Side-chain substitutions at the interface of a minibinder and a phage protein

The target is a phage protein, or one domain of it, with the sequence: MSGEEKIKEINFFTNSVPENAQTVPSLPVGRIVELYGNYDDYASNRPNIIQMNVQVDVWVSTLKEVDAFYFALDEVMRAEGWECTYTEQTDDEDLEGAKRIIKRYIANILLT

The starting design is a 90-residue minibinder with the sequence: DPPISLRELQVEIVFLKLLILRGDLPPEFKEVLKFLYREFERAFRSGKPEEAFRAFDRALEYSEGDEELLEFLRFKFGGFYRLYRRWRRR

Co-folded model of the target and the binder:
């Protein structure tokens, strides 16, 4: 089963998760946020190339779901030119009963 | 008030890629999302991120008369939609 098929069930949002989706029955839920830490590094010697950083969080209710999504996210993101630079799996601090997958991805994108 | 940055637009592009993969979306929803994905990519690569608002405006126009699709676009793009509304009023 491809990574795309595995992650089809994740309900993704940008920047924040709506309050009505912040419950264990609503999982799996994903969030995509920008990481600001490399703005000054965008001034590279390569014309028209910008380096971008994003964090993808996925909240799940079971370890079986962690196993299902942990590498599948990387597979899908790598196919789009994003390389994983950080990964973590932990219990969620705010939503009891949820497990959180944290992935950070980097890409160099050509501007035209 | 301010325009959308290239960094903010890239987050929406990643989001669109992942959203299109969902198995529970009607095909007509996916077609509008694929349109937005292509147009947001073009706006990003051209260094003109505000063109994404023009594309979103066209998507809403195309979706006129389909209240479920309009509500979906406003809900799933909530933060972007707020920026779009500010841009539209200027």
């Amino acid at each position: 089963m491809s990574g795309e098929e595995k992650i089809k069930e994740i309900n993704f949002f940008t920047n924040s998760v709506p309050e009505n989706a912040q419950t264990v029955p609503s999982l799996p839920v994903g969030r995509i946020v920008e990481l600001y830490g490399n703005y000054d590094d965008y001034a590279s010697n390569r014309p028209n190339i910008i380096q971008m950083n994003v964090q993808v969080d996925v909240w799940v209710s079971t370890l079986k779901e962690v196993d299902a999504f942990y590498f599948a996210l990387d597979e899908v993101m790598r196919a789009e030119g994003w390389e994983c630079t950080y990964t973590e799996q932990t219990d969620d601090e705010d939503l009891e009963g949820a497990k959180r997958i944290i992935k950070r991805y980097i890409a160099n994108i050509l501007l035209t | 008030d301010p325009p959308i940055s290239l960094r903010e637009l890239q987050v929406e592009i990643v989001f669109l890629k992942l959203l299109i993969l969902r198995g529970d979306l009607p095909p007509e929803f996916k077609e509008v999302l694929k349109f937005l994905y292509r147009e947001f990519e073009r706006a990003f690569r051209s260094g003109k991120p505000e063109e994404a608002f023009r594309a979103f405006d066209r998507a809403l126009e195309y979706s006129e008369g389909d209240e479920e699709l309009l509500e979906f676009l406003r809900f799933k793009f909530g933060g972007f939609y707020r920026l779009y509304r500010r841009w539209r009023r200027r």

The binder's first helix lies across target strands bearing Phe12, Phe13, Thr14, Ile32 and Met52, and reaches Met77 and Trp82. This largely nonpolar surface also carries the target's acidic Glu34 and Glu80. The binder's second helix meets target Ile109 and Leu111 near the C-terminus, while its fourth meets target Asn11, Phe13 and Pro18. All structures here are computed, and every verdict on binding comes from a prediction rather than a measurement. Each round modifies the running best, initially the starting design.

(1) Val11Gln/Lys17His, in the first helix, comes out far behind in the prediction. Binder Val11 rests on target Thr14, Ile32, Val33 and Glu34, and binder Lys17 forms a salt bridge with target Glu80. The variant cannot be placed reliably, so burial of a polar amide and loss of a charge pair are only possible explanations.

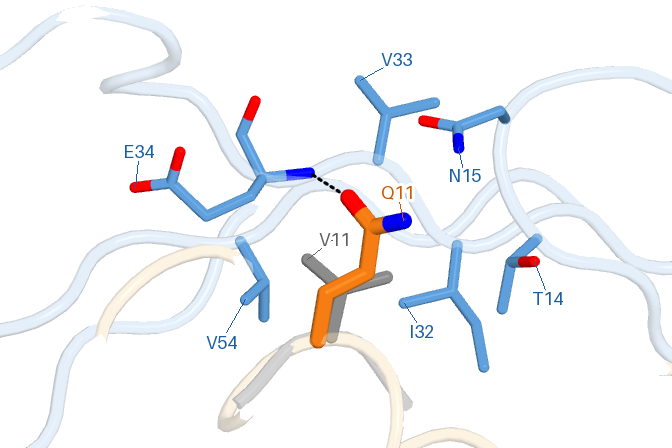
Val11Gln is shown with the old side chain in gray, the new one in orange, and target Thr14, Ile32, Val33 and Glu34 among the residues in blue. These views use one predicted model apiece and draw its polar contacts as dashes; the discussion ignores those that don't recur across predictions.

(2) Leu6Lys falls behind in the prediction. Near the start of the first helix, the leucine lies against target Leu111. No dependable pose emerges for the lysine variant, but a charged group is plausibly a poor partner for that aliphatic side chain.

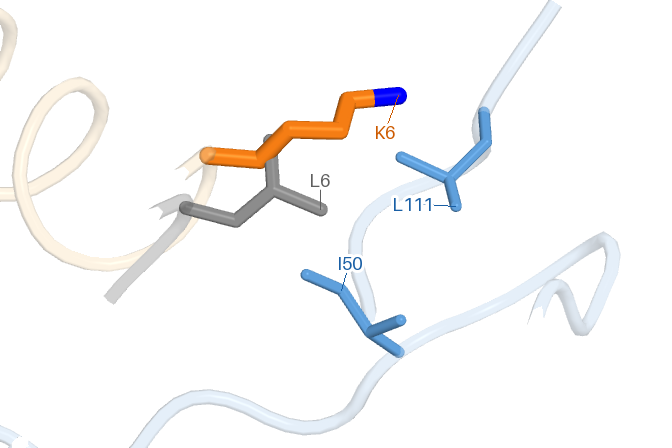
Leu6Lys is shown beside target Ile50 and Leu111.

(3) Glu12Leu/Phe75Tyr comes out ahead in the prediction and becomes the running best. Binder position 12 gives up a hydrogen bond to target Thr14, which the leucine only grazes. In the fourth helix, Tyr75 preserves the ring's packing against target Phe13 and Pro18 and adds a hydrogen bond to Asn20. That bond may explain the gain, although neither substitution is tested alone.

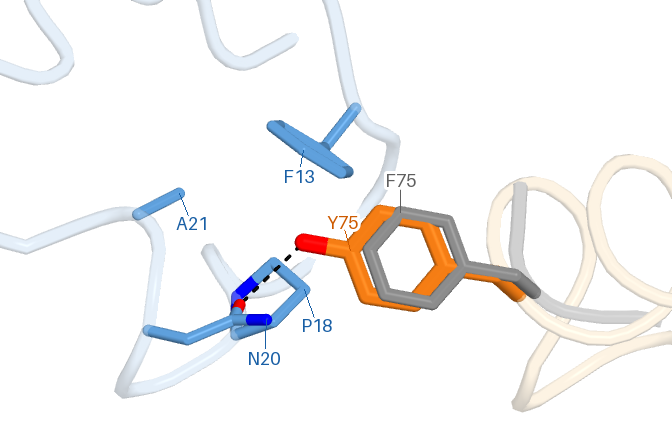
Phe75Tyr is shown with target Phe13, Pro18, Asn20 and Ala21.

(4) With Phe15Met, the design comes out behind in the prediction. From the first helix, methionine reaches the same target residues as the ring: Phe12, Phe13, Thr14 and Ile32. Elsewhere, binder Val11 and Arg22 gain packing while Arg45 loses a backbone hydrogen bond to target Thr112. These contacts do not clearly explain the setback.

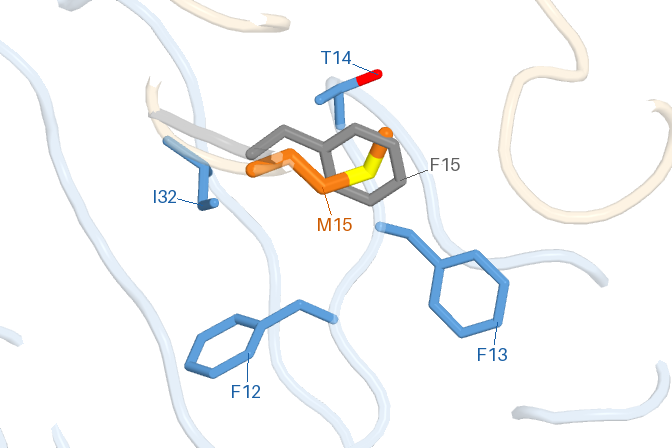
Phe15Met is shown against target Phe12, Phe13, Thr14 and Ile32.

(5) Tyr75Arg lands behind the running best in the prediction. Arginine merely brushes target Asn20, losing both the hydrogen bond there and the packing against Phe13 and Pro18. This patch seems to suit an aromatic ring better than a flexible, charged chain.

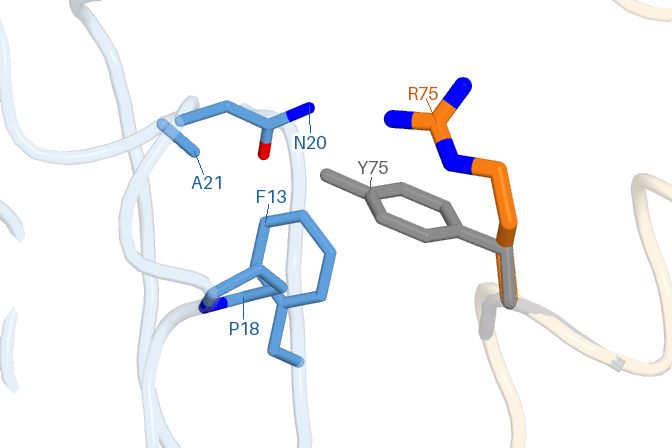
Tyr75Arg appears beside target Phe13, Pro18, Asn20 and Ala21.

(6) Arg7Thr/Glu8Met/Phe15Trp/Leu18Tyr comes out far behind in the prediction. In the running best, Arg7 forms a salt bridge with target Glu34, binder Glu8 has no steady partner, and binder Phe15 and Leu18 share target Phe12 and Ile32. The variant has no trustworthy pose. Removing the charge pair or crowding the nonpolar surface with larger rings could each contribute.

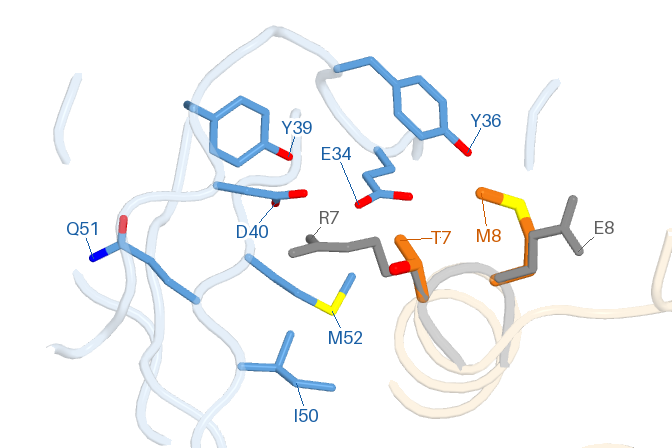
Arg7Thr/Glu8Met is shown with the variant laid onto the earlier design's pose, near target Glu34, Tyr39, Gln51 and Met52.

(7) The prediction puts Arg7Phe/Gln10Leu behind. Binder Phe7 spreads onto target Gly37, Asn38, Tyr39 and Ile50, but forfeits the salt bridge to Glu34 and a hydrogen bond to the Gln51 backbone. Binder Leu10 keeps the glutamine's contacts with target Met52, Trp82 and Ile109. Broader packing apparently fails to repay the lost polar interactions, though either substitution could carry the cost.

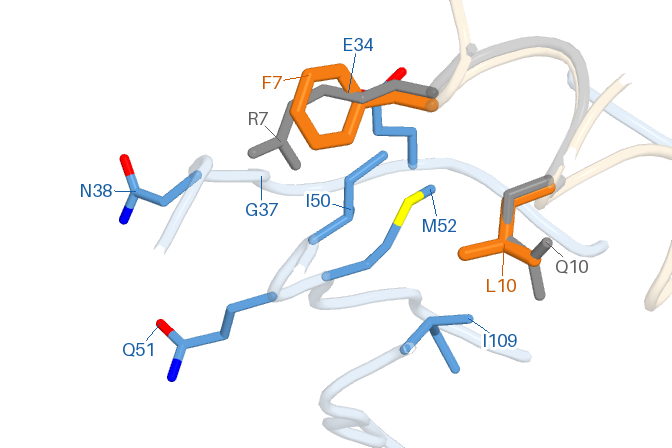
Arg7Phe/Gln10Leu is shown with target Glu34, Gly37, Asn38, Ile50, Gln51, Met52 and Ile109.

(8) Lys76Gln comes out far ahead in the prediction and is carried forward. Both side chains, projecting from the fourth helix, hydrogen-bond to target Asn11 and the Phe12 backbone and lie against Phe13, so these contacts do not explain so large a gain. One possibility is that a neutral amide makes the same bonds at a lower cost of shedding water.

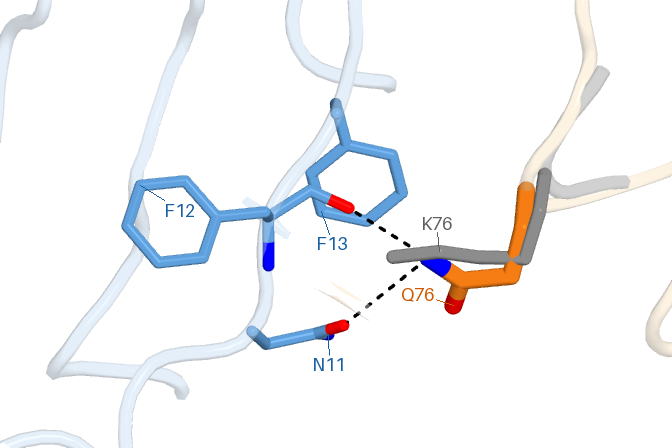
Lys76Gln is shown alongside target Asn11, Phe12 and Phe13.

(9) Tyr37Arg, in the second helix, moves ahead in the prediction and joins the running best. The tyrosine only skims target Glu80, and the arginine has no persistent target contact. A longer-range attraction to that glutamate is conceivable, but no direct interaction accounts for the result.

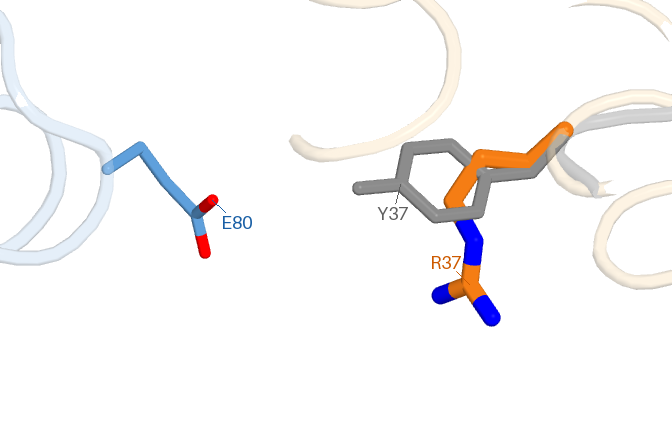
Tyr37Arg is shown with target Glu80.

(10) Leu12Tyr comes out about level in the prediction and is not retained. Where leucine scarcely reaches target Thr14, tyrosine rests on it and hydrogen-bonds to Asn15. The added contacts bring no clear benefit, suggesting that this first-helix position is tolerant.

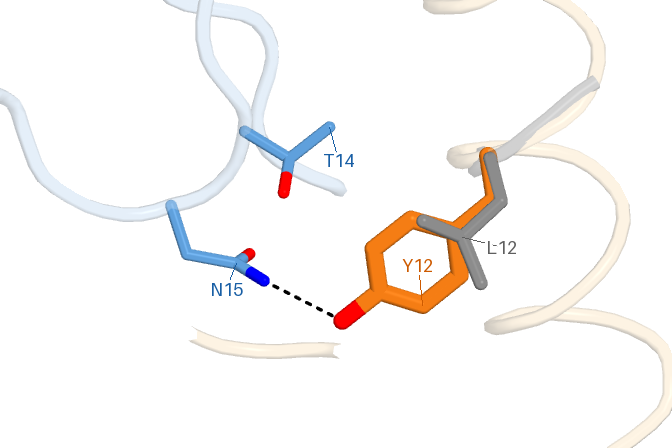
Leu12Tyr appears next to target Thr14 and Asn15.

(11) Gln76Met drops behind in the prediction. Methionine keeps the contact with target Phe13 but loses the hydrogen bond to Asn11, and binder Val11 slips from target Ile32. Read with round 8, this suggests that removing the charge at position 76 is not the whole benefit, and that hydrogen bonding matters too.

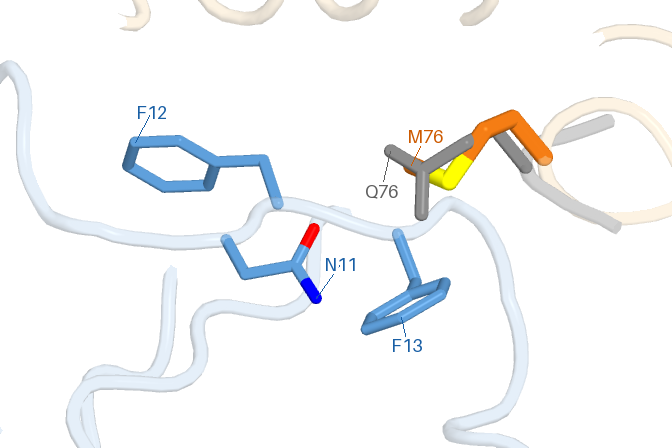
Gln76Met is shown with target Asn11, Phe12 and Phe13.

(12) Phe15Leu/Leu21Arg comes out behind in the prediction. Binder Leu15 retains all the ring's partners on the target strands. At the end of the first helix, Arg21 leaves the leucine's partners, target Glu4 and Ile7, for Val76 and a salt bridge with Glu80. The new charge pair does not rescue the variant, and the cost cannot be assigned to either substitution.

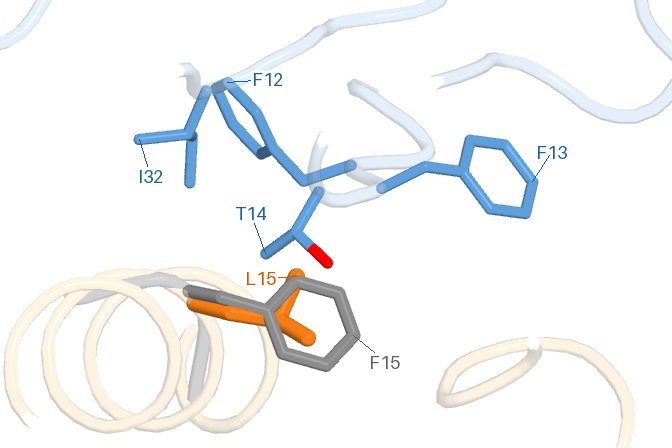
Phe15Leu is shown against target Phe12, Phe13, Thr14 and Ile32.

(13) Arg7Trp/Leu21Tyr finishes far behind in the prediction. Binder Trp7 adds packing against target Tyr39 and Ile50 but cannot form the salt bridge to Glu34. Binder Tyr21 keeps target Glu4 and Ile7, adding a hydrogen bond to the former and contact with Val76. As in round 7, an aromatic replacement for binder Arg7 accompanies a loss despite wider contact, which points to the arginine without isolating it.

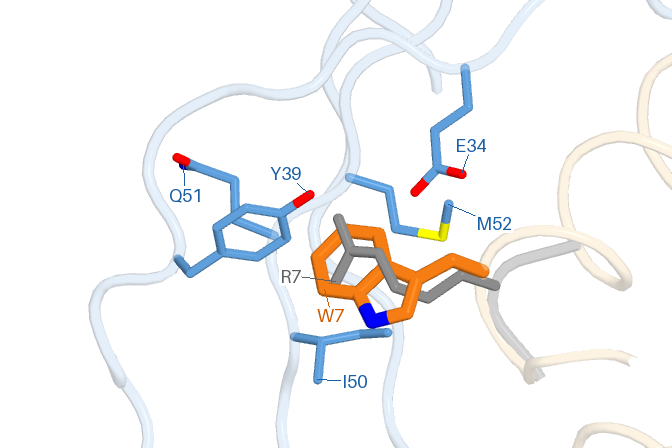
Arg7Trp is shown among target Glu34, Tyr39, Ile50, Gln51 and Met52.

(14) Val11Leu leaves the prediction essentially unchanged, and valine stays. Both side chains touch target Ile32, with leucine exchanging Glu34 for Val33. The position appears to have room for a slightly larger aliphatic group without rewarding it.

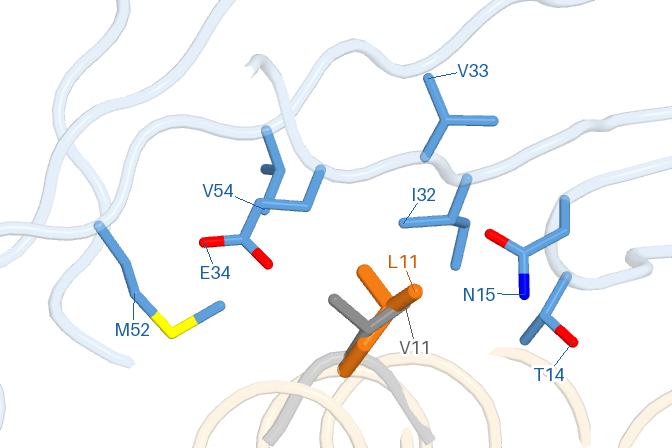
Val11Leu is shown with target residues including Thr14, Ile32, Val33 and Glu34.

(15) Lys17Met/Leu18Phe/Glu67Pro/Tyr75Glu comes out behind in the prediction. Binder Met17 still touches target Glu80, whose salt bridge passes to binder Arg37. Binder Phe18 extends the leucine's packing to target Ile7, Leu73 and Val76. In the fourth helix, however, Glu75 loses all the tyrosine's contacts, while Pro67, which has no steady target partner, might disturb the helical backbone. Given round 5, loss of the tyrosine is a reasonable suspect.

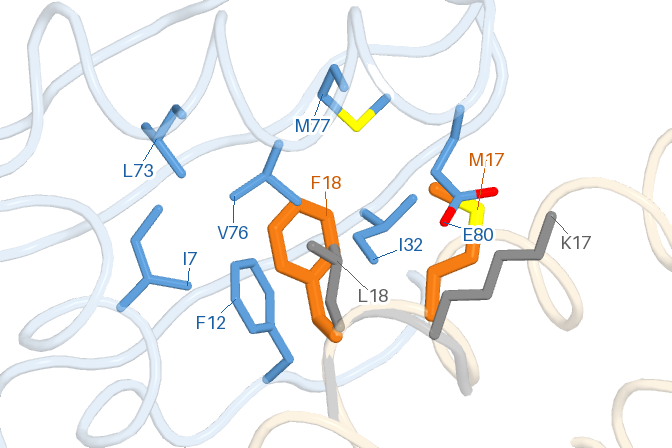
Lys17Met/Leu18Phe is shown with target Ile7, Phe12, Ile32, Leu73, Val76, Met77 and Glu80.

(16) Lys17Met/Leu21Arg is roughly even with the running best in the prediction and is set aside. Binder Met17 lies against target Met77 and Glu80 without the lysine's salt bridge. Binder Arg21 now keeps target Glu4 and Ile7, reaches Val76, and pairs with both Glu4 and Glu80, while binder Arg37 also pairs with the latter. These salt bridges yield no net gain, perhaps because water competes for the charges.

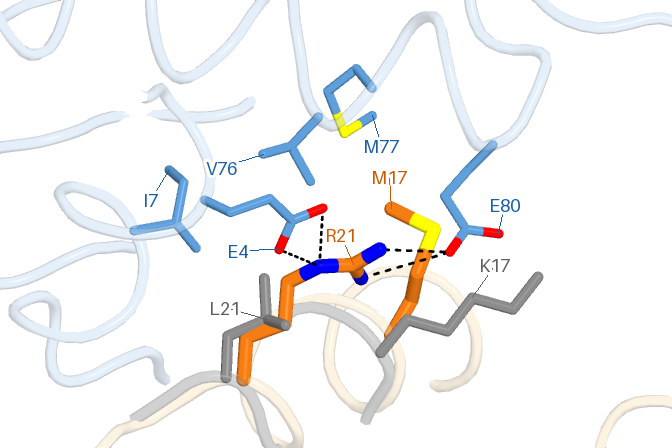
Lys17Met/Leu21Arg appears beside target Glu4, Ile7, Val76, Met77 and Glu80.

(17) Leu12Glu/Phe15Leu/Lys17Met/Leu18Phe comes out ahead in the prediction and becomes the running best. Binder Glu12 restores the original hydrogen bond to target Thr14, and binder Leu15 keeps the phenylalanine's contacts. Binder Met17 rests on target Glu80 as binder Arg37 takes over the salt bridge. Binder Phe18 adds target Ile7 and Leu73 to Phe12, Ile32 and Met77, plausibly filling the hydrophobic space between strands and helices more completely. Three of these substitutions have appeared in variants that fell behind, so the credit belongs to the combination.

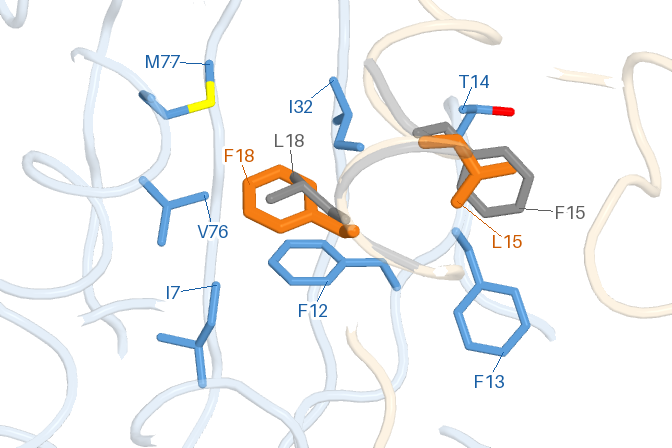
Phe15Leu/Leu18Phe is shown with target Ile7, Phe12, Phe13, Thr14, Ile32, Val76 and Met77.

(18) Val14Tyr/Arg22Ala/Phe44Tyr/Arg45Met falls far behind in the prediction. Beforehand, binder Val14 sits against target Ile32, Met77 and Trp82, and binder Phe44 against target Ile109 and Leu111. Arg22, in a binder loop, hydrogen-bonds to target Asn11, as the backbone of binder Arg45 does to target Thr112. The variant's placement is too uncertain to interpret, although tyrosine may well be too bulky for the valine's space.

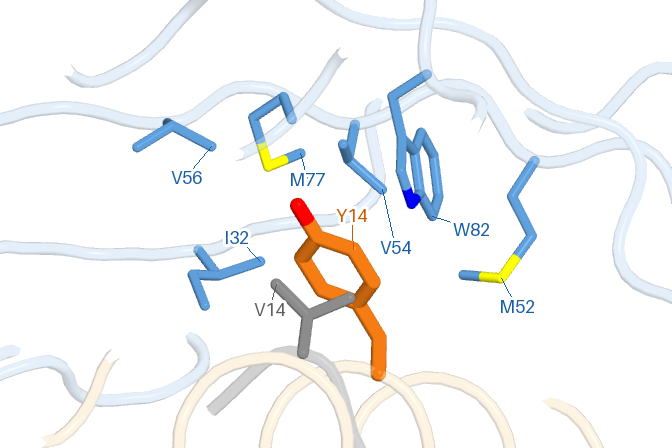
Val14Tyr is shown among target Ile32, Met52, Val54, Val56, Met77 and Trp82.

(19) Phe44Tyr alone comes out far behind in the prediction. The second-helix ring still meets target Ile109 and Leu111, though binder Gln10 loses its contact with Ile109. So modest a change in contacts hardly explains the size of the loss, which may reflect a hydroxyl left unpaired in nonpolar surroundings. This substitution could also account for much of the loss in round 18.

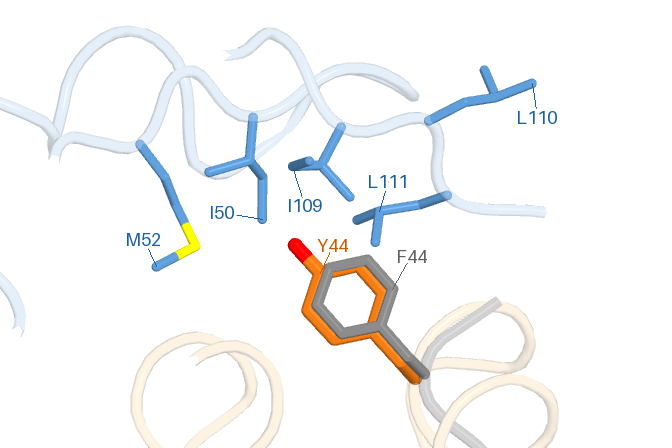
Phe44Tyr is shown with target Ile50, Met52, Ile109, Leu110 and Leu111.

The overall best is the design from round 17, which comes out far ahead of the start in the prediction and has a confidently modelled interface. It carries Phe15Leu/Lys17Met/Leu18Phe/Tyr37Arg/Phe75Tyr/Lys76Gln, with position 12 back at its original glutamate.

Its sequence is: DPPISLRELQVEIVLLMFLILRGDLPPEFKEVLKFLRREFERAFRSGKPEEAFRAFDRALEYSEGDEELLEFLRYQFGGFYRLYRRWRRR

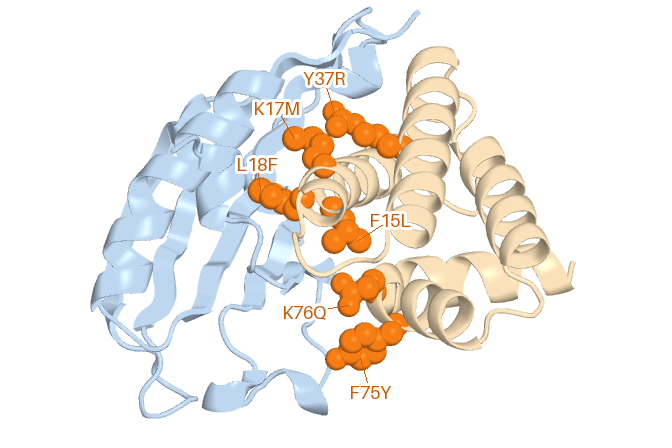
The final complex is shown with the target in pale blue, the binder in pale orange, and the side chains that differ from the start as orange spheres.

Against this target, the predictions favor a nonpolar face on the binder's first helix, covering target Phe12, Ile32, Met77 and Trp82. That face has valine or leucine at position 11, valine at 14, and, as part of a combined change, leucine at 15 with phenylalanine at 18. Binder Leu6 and Phe44 cover the hydrophobic patch near the target's C-terminus. In the fourth helix, the predictions favor tyrosine at 75, packing against target Phe13 and Pro18 while bonding to Asn20, and a neutral amide at 76 facing target Asn11. The evidence is less direct for arginine at 7, near target Glu34, and for a positive partner for target Glu80, which binder Arg37 finally supplies.

Single substitutions argue against lysine at binder position 6, methionine at 15 or 76, arginine at 75 and especially tyrosine at 44. Combined substitutions add caution about replacing binder Arg7, or placing a polar group at 11 or a bulky ring at 14. Extra contacts at positions 12 and 21 bring no evident reward in themselves, and the predictions favor preserving the nonpolar packing while giving each polar group at the interface a suitable partner.